An exposed β-sheet offers a binder an awkward mix of chemistry: nonpolar side chains that benefit from being covered lie beside charged ones that are costly to strip of water. The target here, a secreted protein from Kribbella (possibly a single domain of it), presents such a surface, bordered by loops.

Target sequence: MRSSRIAAALLAGGLVLTATTAPMTATAVPPKKCAVPVATWKFDHDQTGGWWAVTVDMTCNWKYTKEYILSVYNRRTHKSYYFDADPTTDSSYHRVITIPSTPPSARESACVDASATIYGPDTDPLDSQRLRDCFPLSSPA

Starting minibinder, 68 residues: MKRLVYIDLKKKEYEGRPPRYYLFVEDESGNSYFIRITEKEFEELKSAPSDKALKRLARRIVERRLRR

The two are predicted to dock like this:
């Protein structure tokens, strides 16, 4: 599941101060203010049982208010394991969510639904980046 | 947007700030939509008299947001 990687390819030329009148080819995508959210999950256990540690990171290069939304839920039942909505000026958002593992026979999955939305000075949404990704809750063999 | 099969409403409280409201929907094809809604929209959804009315109102709200 490699759905969250965005290669930010900036067209990097040396700074050239020329007075050319040649038409500019507009091939560059405007820089996004927010990165696509990143989520990973790692199984852990102790003598009492197993769990999944879900790590979520979001970033936005924007000086005004952003809204980071994180929902982690059971794919089949929609039971909420975690919900947060954080309107903030912070350029980063980080959470670790713990979900109990299930036996393989249960065939349960969890979904991570994360979004970062930037707002203009008047709270109008300007851009949004979203990740929704799901993983099995069964303990690894 | 296909026929809705799941709808959830979220309210988030903040210290010293007005709450915010959100709507999550999922359609029969597994497409999902998670949007911020107004307090009025939240209350209308909470007050829907039936599952059918709830789905109809939620669909309308989501489609209005997507047109923007």
């Amino acid at each position: 599941m490699r759905s969250s990687r965005i290669a930010a390819a900036l067209l990097a030329g040396g700074l050239v101060l020329t007075a050319t009148t040649a038409p500019m080819t507009a091939t560059a995508v405007p820089p996004k203010k927010c990165a696509v959210p990143v989520a990973t999950w790692k199984f852990d256990h102790d003598q009492t049982g197993g769990w999944w540690a879900v790590t979520v990171d979001m970033t936005c290069n924007w000086k005004y208010t952003k809204e980071y939304i994180l929902s982690v839920y059971n794919r089949r039942t929609h039971k909420s394991y975690y919900f947060d909505a954080d309107p903030t000026t912070d350029s980063s958002y980080h959470r670790v969510i713990t979900i109990p593992s299930t036996p393989p026979s249960a065939r349960e999955s969890a979904c991570v639904d994360a979004s970062a939305t930037i707002y203009g000075p008047d709270t109008d949404p300007l851009d949004s980046q979203r990740l929704r990704d799901c993983f099995p809750l069964s303990s690894p063999a | 947007m296909k026929r809705l099969v799941y709808i959830d409403l979220k309210k988030k409280e903040y210290e010293g700030r007005p709450p915010r409201y959100y709507l999550f929907v999922e359609d029969e094809s597994g497409n999902s939509y998670f949007i911020r809604i107004t307090e009025k929209e939240f209350e209308e959804l909470k007050s829907a008299p039936s599952d059918k009315a709830l789905k109809r109102l939620a669909r309308r709200i989501v489609e209005r947001r997507l047109r923007r």

Every structure and outcome described here is computed, and none is measured.

The target's strands display nonpolar I69, F83, A85 and P87 among charged E67, D84, R130 and R132, with H78 on a loop. The binder meets them with three strands and a loop. Each round mutates the incumbent, the best design so far, and only improvements are carried forward.

Round 1 introduces I7V/D8E/K10Y/V62Y, and the predicted verdict is reduced binding. On the binder's first strand, Y10 rests against target F83 as the lysine did, and E8 only grazes target H78. Positions 7 and 62 make no lasting contact. The binder shifts, but the contacts do not explain the loss.

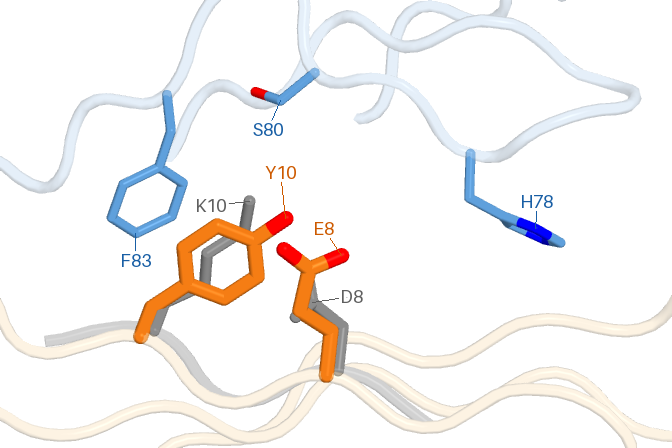
K10Y and D8E near target H78, S80 and F83, with old side chains gray, new ones orange and target residues blue. Each close-up shows one of several predicted models, with close polar atoms joined by dashes; the description keeps to bonds found in a majority of the models.

If D8K, the round 2 mutation, is tested, it should come out far behind the incumbent. Binder D8 has no steady partner on the target, yet with lysine no reliable binding mode emerges. The charge reversal may act indirectly, perhaps by unsettling an already lysine-rich strand.

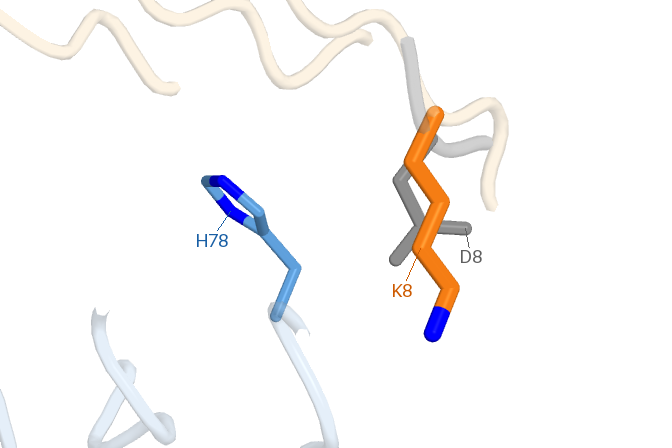
D8K beside target H78.

In round 3, the binder carrying K12Q/R17G/F34M/R36N shows a large predicted loss of affinity relative to the incumbent. It gives up K12's salt bridge to target D84, alters R17, which hydrogen-bonds to the backbone of target P87, and removes the F34 ring from target I69, S71 and F83. Its placement becomes uncertain, and no one mutation can be blamed.

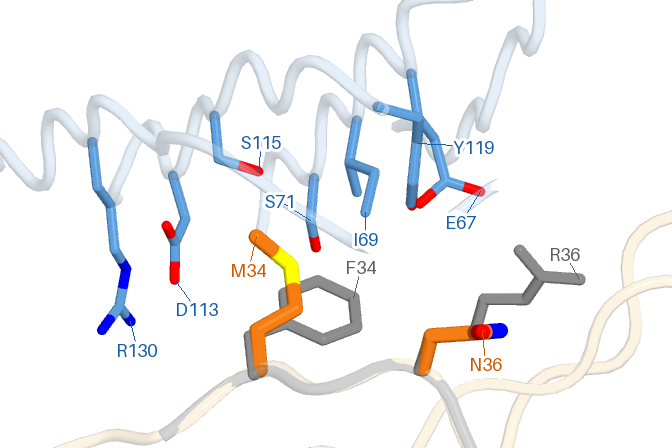
F34M and R36N, overlaid on the earlier pose, near target E67, I69, S71 and R130.

In round 4, L4V/S32T/Y33W/F34T is predicted to strengthen binding and becomes the incumbent. On the third strand, T32 keeps serine's hydrogen bonding to target R130 and adds packing against target R132, plausibly through its extra methyl group. T34 gives up the phenylalanine's packing and only brushes target I69 and D113, while W33 remains marginal and V4 has no steady contact. The binder also repositions, so the gain belongs to the set.

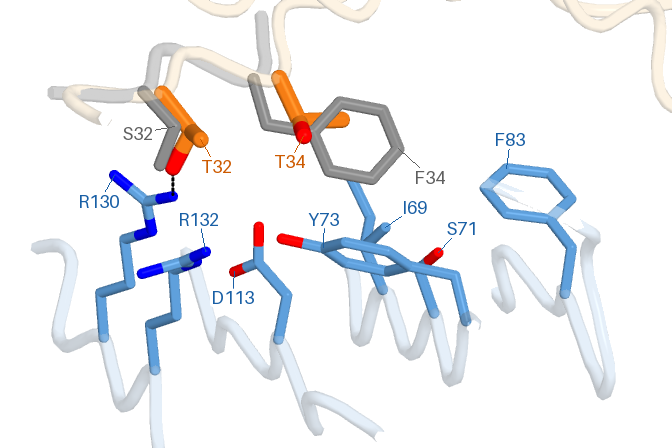
S32T and F34T with target I69, F83, D113, R130 and R132.

Taken alone, the Y22K variant of round 5 may well bind far less tightly than the incumbent, the calculations suggest. Y22, on the second strand, hydrogen-bonds to target E67 and lies against E67, I69, F83 and A85. Lysine could in principle pair with the acid, but yields no convincing complex, which suggests that charge cannot replace the ring's broad coverage.

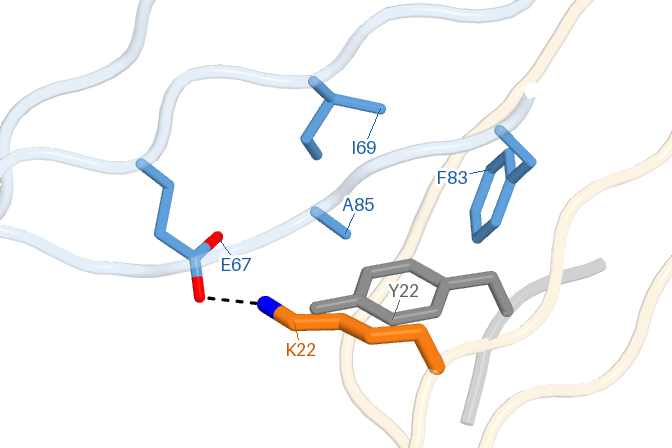
Y22K among target E67, I69, F83 and A85.

Round 6's Y6K/K10M/R20E/E26Q variant is expected to bind much less avidly than the incumbent. Binder Y6 and E26 both engage target H78, and R20 forms a salt bridge with target E67. Glutamate at position 20 would set acid against acid, one possible reason the variant finds no settled orientation.

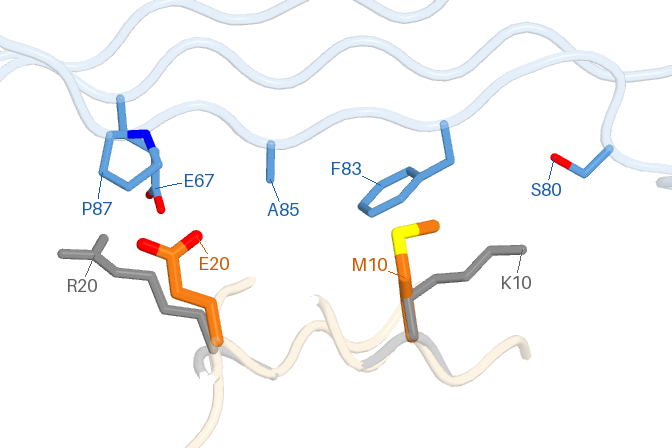
R20E and K10M, overlaid on the earlier pose, near target E67, F83 and P87.

The computed verdict on P18A, in round 7, is essentially unchanged binding. Neither side chain at this loop position holds a contact with the target. Although the binder moves, nothing is gained, and proline stays.

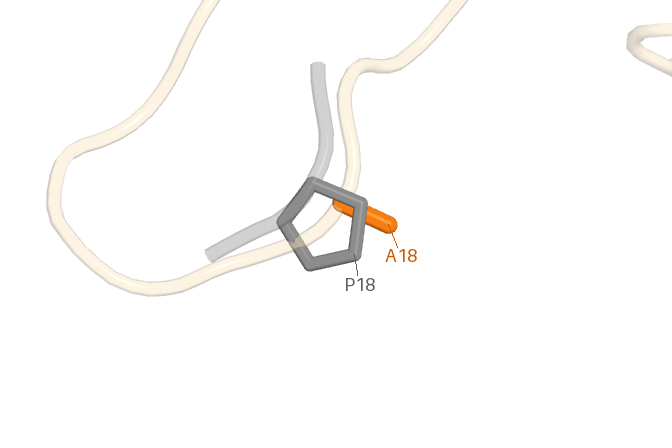
P18A, with no target residue close enough to draw.

If round 8's K10I/Y22A/E26D/W33F is tested, it is expected to fall far behind the incumbent. Alanine removes the ring and hydroxyl with which Y22 meets the target, and aspartate shortens the side chain that reaches target H78. Either change could contribute to the loss of a defined complex.

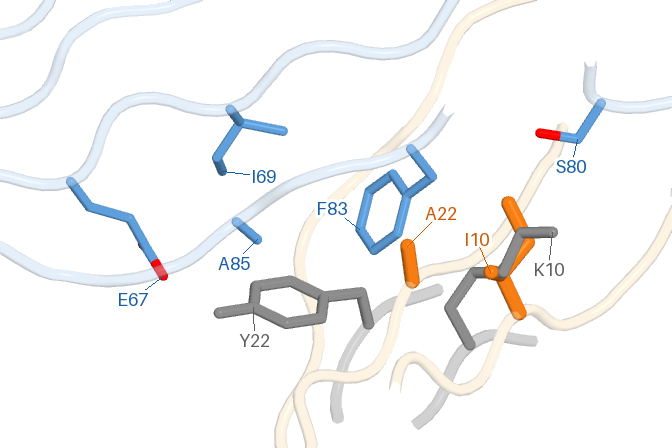
Y22A and K10I near target E67, I69, F83 and A85.

Compared with the incumbent, the binder carrying Y14I in round 9 shows a steep drop in modelled affinity. Loop residue Y14 hydrogen-bonds to the backbone of target A85 and packs against A85 and P87. Isoleucine is shorter and has no polar tip, and its failure to dock reliably suggests that hydrophobicity alone is insufficient here.

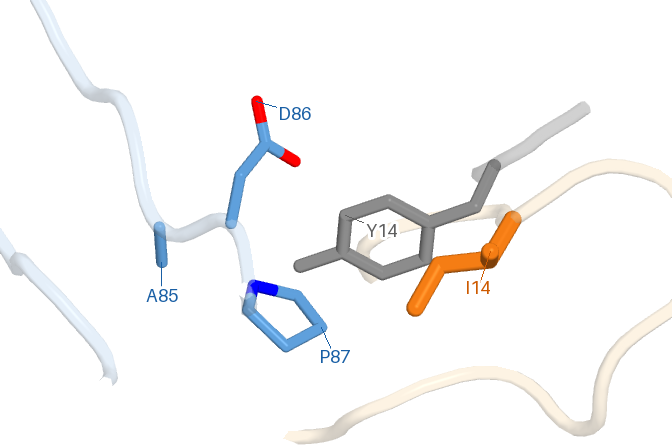
Y14I beside target A85, D86 and P87.

In round 10, K12R/R20E/E26Q/T34D is predicted to weaken binding severely. Position 12 keeps its charge, but R20E again confronts target E67 with an acid, and T34D places another near target D113. Repulsion is a reasonable inference, though there is no trustworthy structure to confirm it.

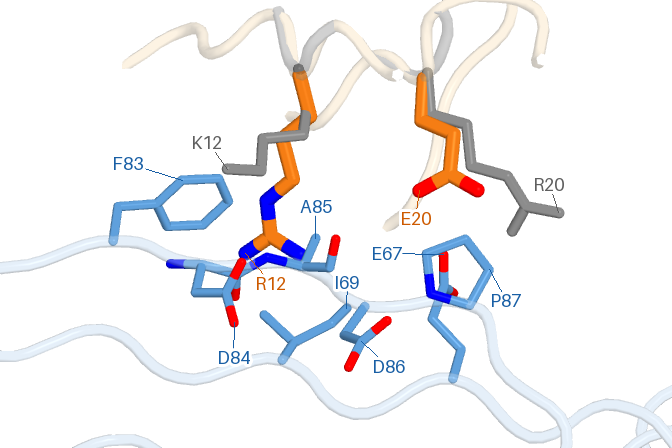
K12R and R20E, overlaid on the earlier pose, near target E67, D84 and P87.

Taken as a set, round 11's R17K/F24P/E26S/R36N may well bind far less tightly, according to the prediction. Second-strand F24 lies against target Y73 and H78, and E26 hydrogen-bonds to that histidine. Proline removes both the aromatic ring and a backbone NH, so the uncertain docking could reflect a damaged binder sheet as well as lost contacts.

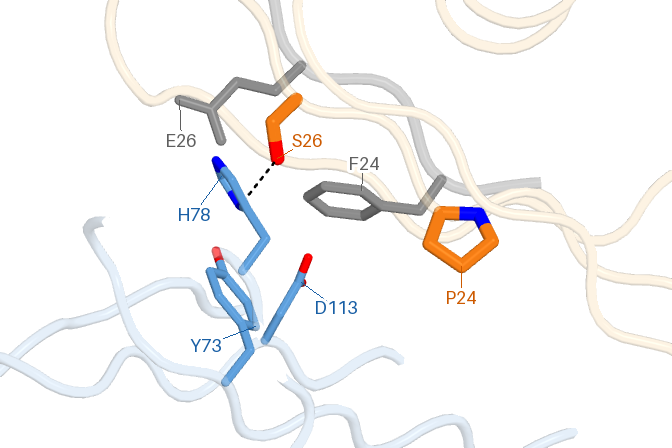
E26S and F24P near target Y73, H78 and D113.

The Y22E variant of round 12 is expected to bind much less avidly than the incumbent. A carboxylate would face target E67 and cover I69 and F83 poorly, and no credible complex results. Since both charges fare badly at binder position 22, loss of the tyrosine itself is the simplest explanation.

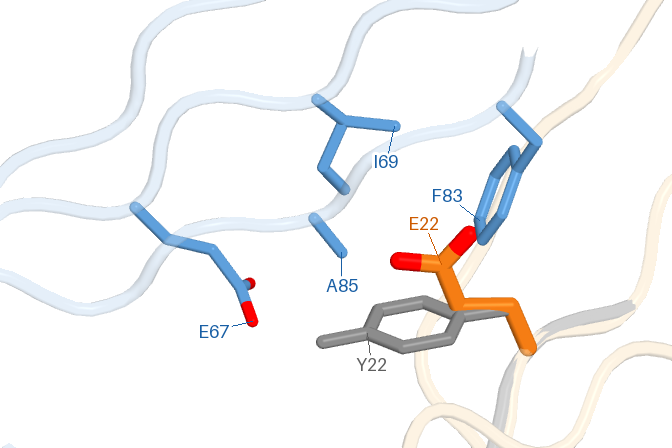
Y22E, overlaid on the earlier pose, among target E67, I69, F83 and A85.

For K10E/Y14R/R20E/Y22F, in round 13, the predicted verdict is greatly reduced binding. Phenylalanine keeps the ring at position 22, but the binder loses both polar links to target E67, along with the tyrosine at target A85. Its position is unresolved, and the value of the Y22 hydroxyl cannot be separated out.

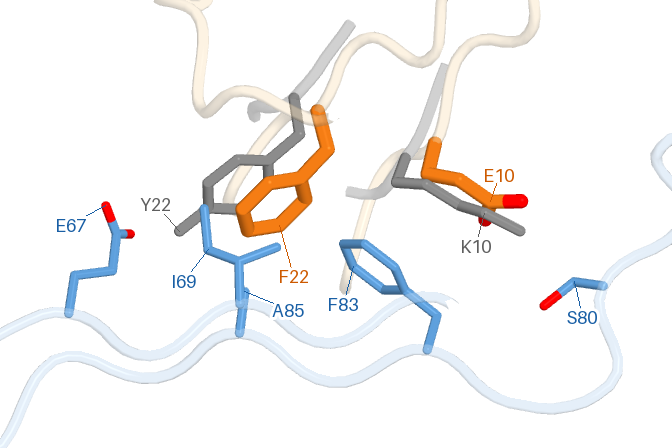
Y22F and K10E near target E67, I69, F83 and A85.

If E26D is tested by itself, as round 14 models, it should come out far behind the incumbent. The charge is conserved and only a methylene is removed, yet the binder no longer docks convincingly. The hydrogen bond to target H78 probably depends on glutamate's reach.

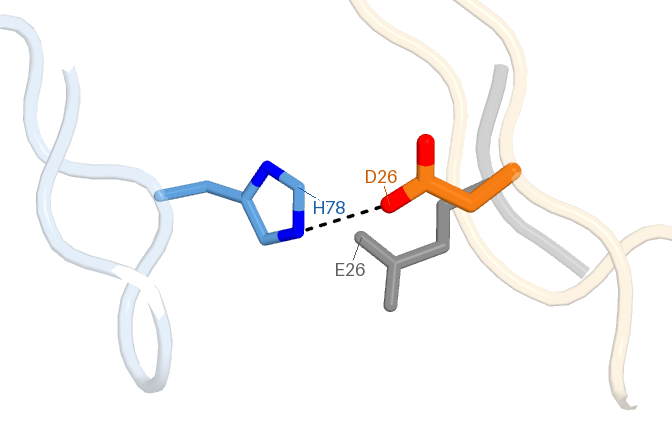
E26D beside target H78.

Against the incumbent, round 15's G30Y binder shows no real change in predicted affinity. This third-strand glycine skims target R132, and tyrosine merely skims target R75 as well. The added bulk apparently finds little to pack against, and glycine is retained.

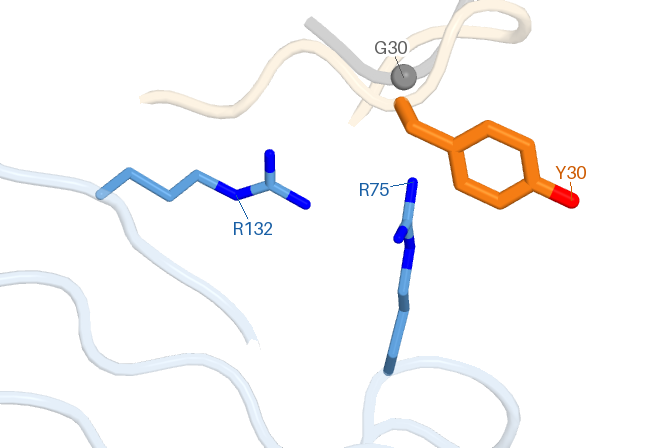
G30Y near target R75 and R132.

In round 16, K10M/Y14R/Y22R/T32I is computed to weaken binding drastically. Arginines replace both tyrosines that cover target A85, and isoleucine removes the hydroxyl beside target R130. No dependable arrangement remains. Given the earlier single mutations, losing the tyrosines could suffice, so little is learned about T32I.

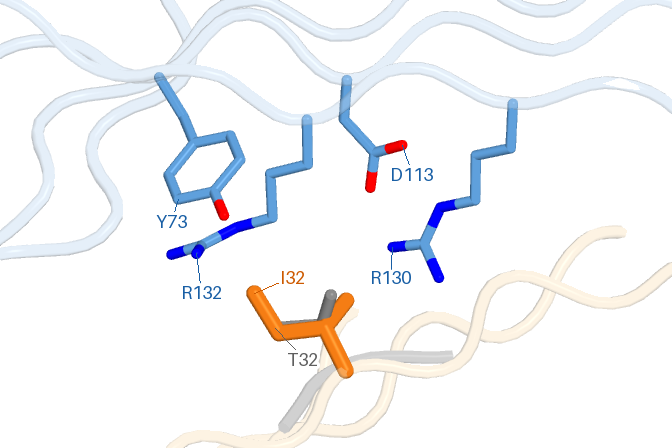
T32I, overlaid on the earlier pose, near target Y73, D113, R130 and R132.

Taken together, Y6K/K12A/Y14H/E26D in round 17 gives a variant predicted to bind far less tightly than the incumbent. The mutations alter the partners of target H78, D84, A85 and P87, leaving the complex ill defined. Because E26D is damaging alone, the other three cannot be judged.

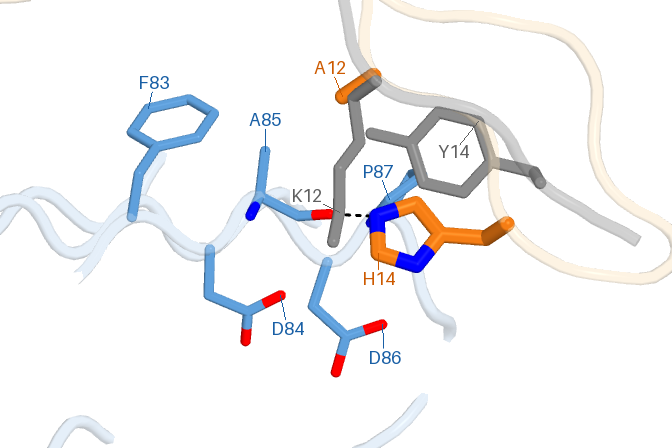
Y14H and K12A near target F83, D84, A85 and P87.

Round 18's K12M variant is expected to bind more avidly than the incumbent, and replaces it. This first-strand residue trades its salt bridge with target D84 for packing against neighbouring F83, and the binder shifts. An exposed ion pair often yields little because water competes for both partners, so covering an aromatic ring with a flexible, nonpolar methionine is plausibly the better exchange.

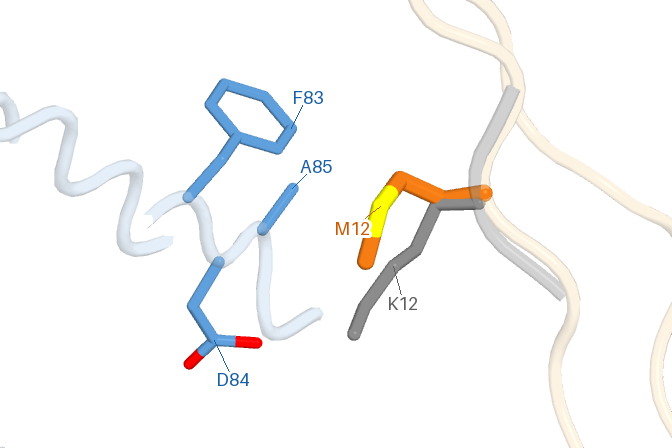
K12M beside target F83, D84 and A85.

The predicted verdict on I7T/K10F/L54K/R59Q, in round 19, is improved binding, and the set is kept. F10 packs against target S80 as well as F83, whereas T7 and helix residues K54 and Q59 make no lasting contact. As the binder resettles, its E26 gains packing against target H78 and its T34 against target F83. K10F is the likeliest contributor, but is not isolated.

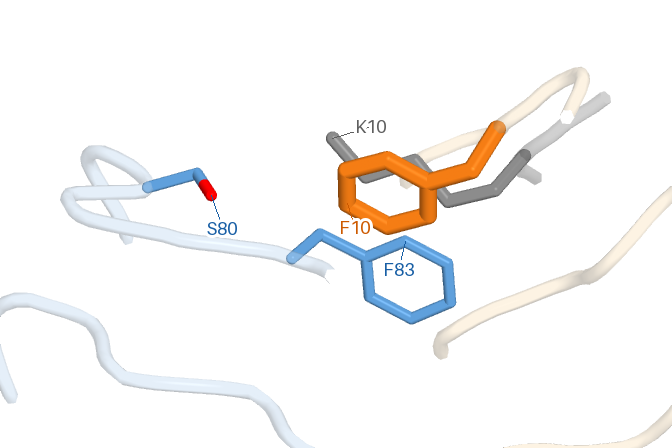
K10F beside target S80 and F83.

This design is the best overall, with a confidently modelled interface and far better predicted binding than the start. It carries L4V/I7T/K10F/K12M/S32T/Y33W/F34T/L54K/R59Q.

Final sequence: MKRVVYTDLFKMEYEGRPPRYYLFVEDESGNTWTIRITEKEFEELKSAPSDKAKKRLAQRIVERRLRR

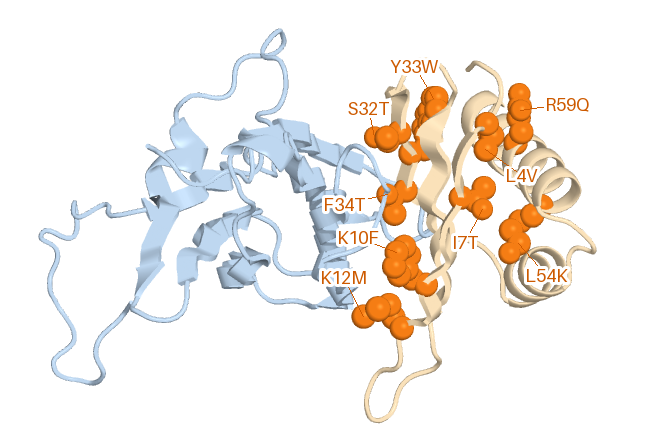
The final complex, with the target pale blue, the binder pale orange and side chains that differ from the start as orange spheres.

The predictions favor a binder that covers the target's nonpolar patch while satisfying the polar groups around it. The clearest requirements are tyrosine at binder position 22, spanning target I69, F83 and A85 and bonding to E67; tyrosine at 14, reaching the backbone of target A85; and full-length glutamate at 26 for target H78. Around target F83, methionine at 12 is preferred to a salt-bridging lysine.

Evidence from grouped mutations is less certain. It supports phenylalanine at 10, threonine at 32 against target R130 and R132, arginine at 20 opposite target E67, and aromatic rings at 6 and 24 beside target H78. The predictions disfavor either charge at 22, isoleucine at 14, a shorter acid at 26, lysine at 8 and probably an acid at 20, and they offer no reward for a bulky ring at peripheral position 30.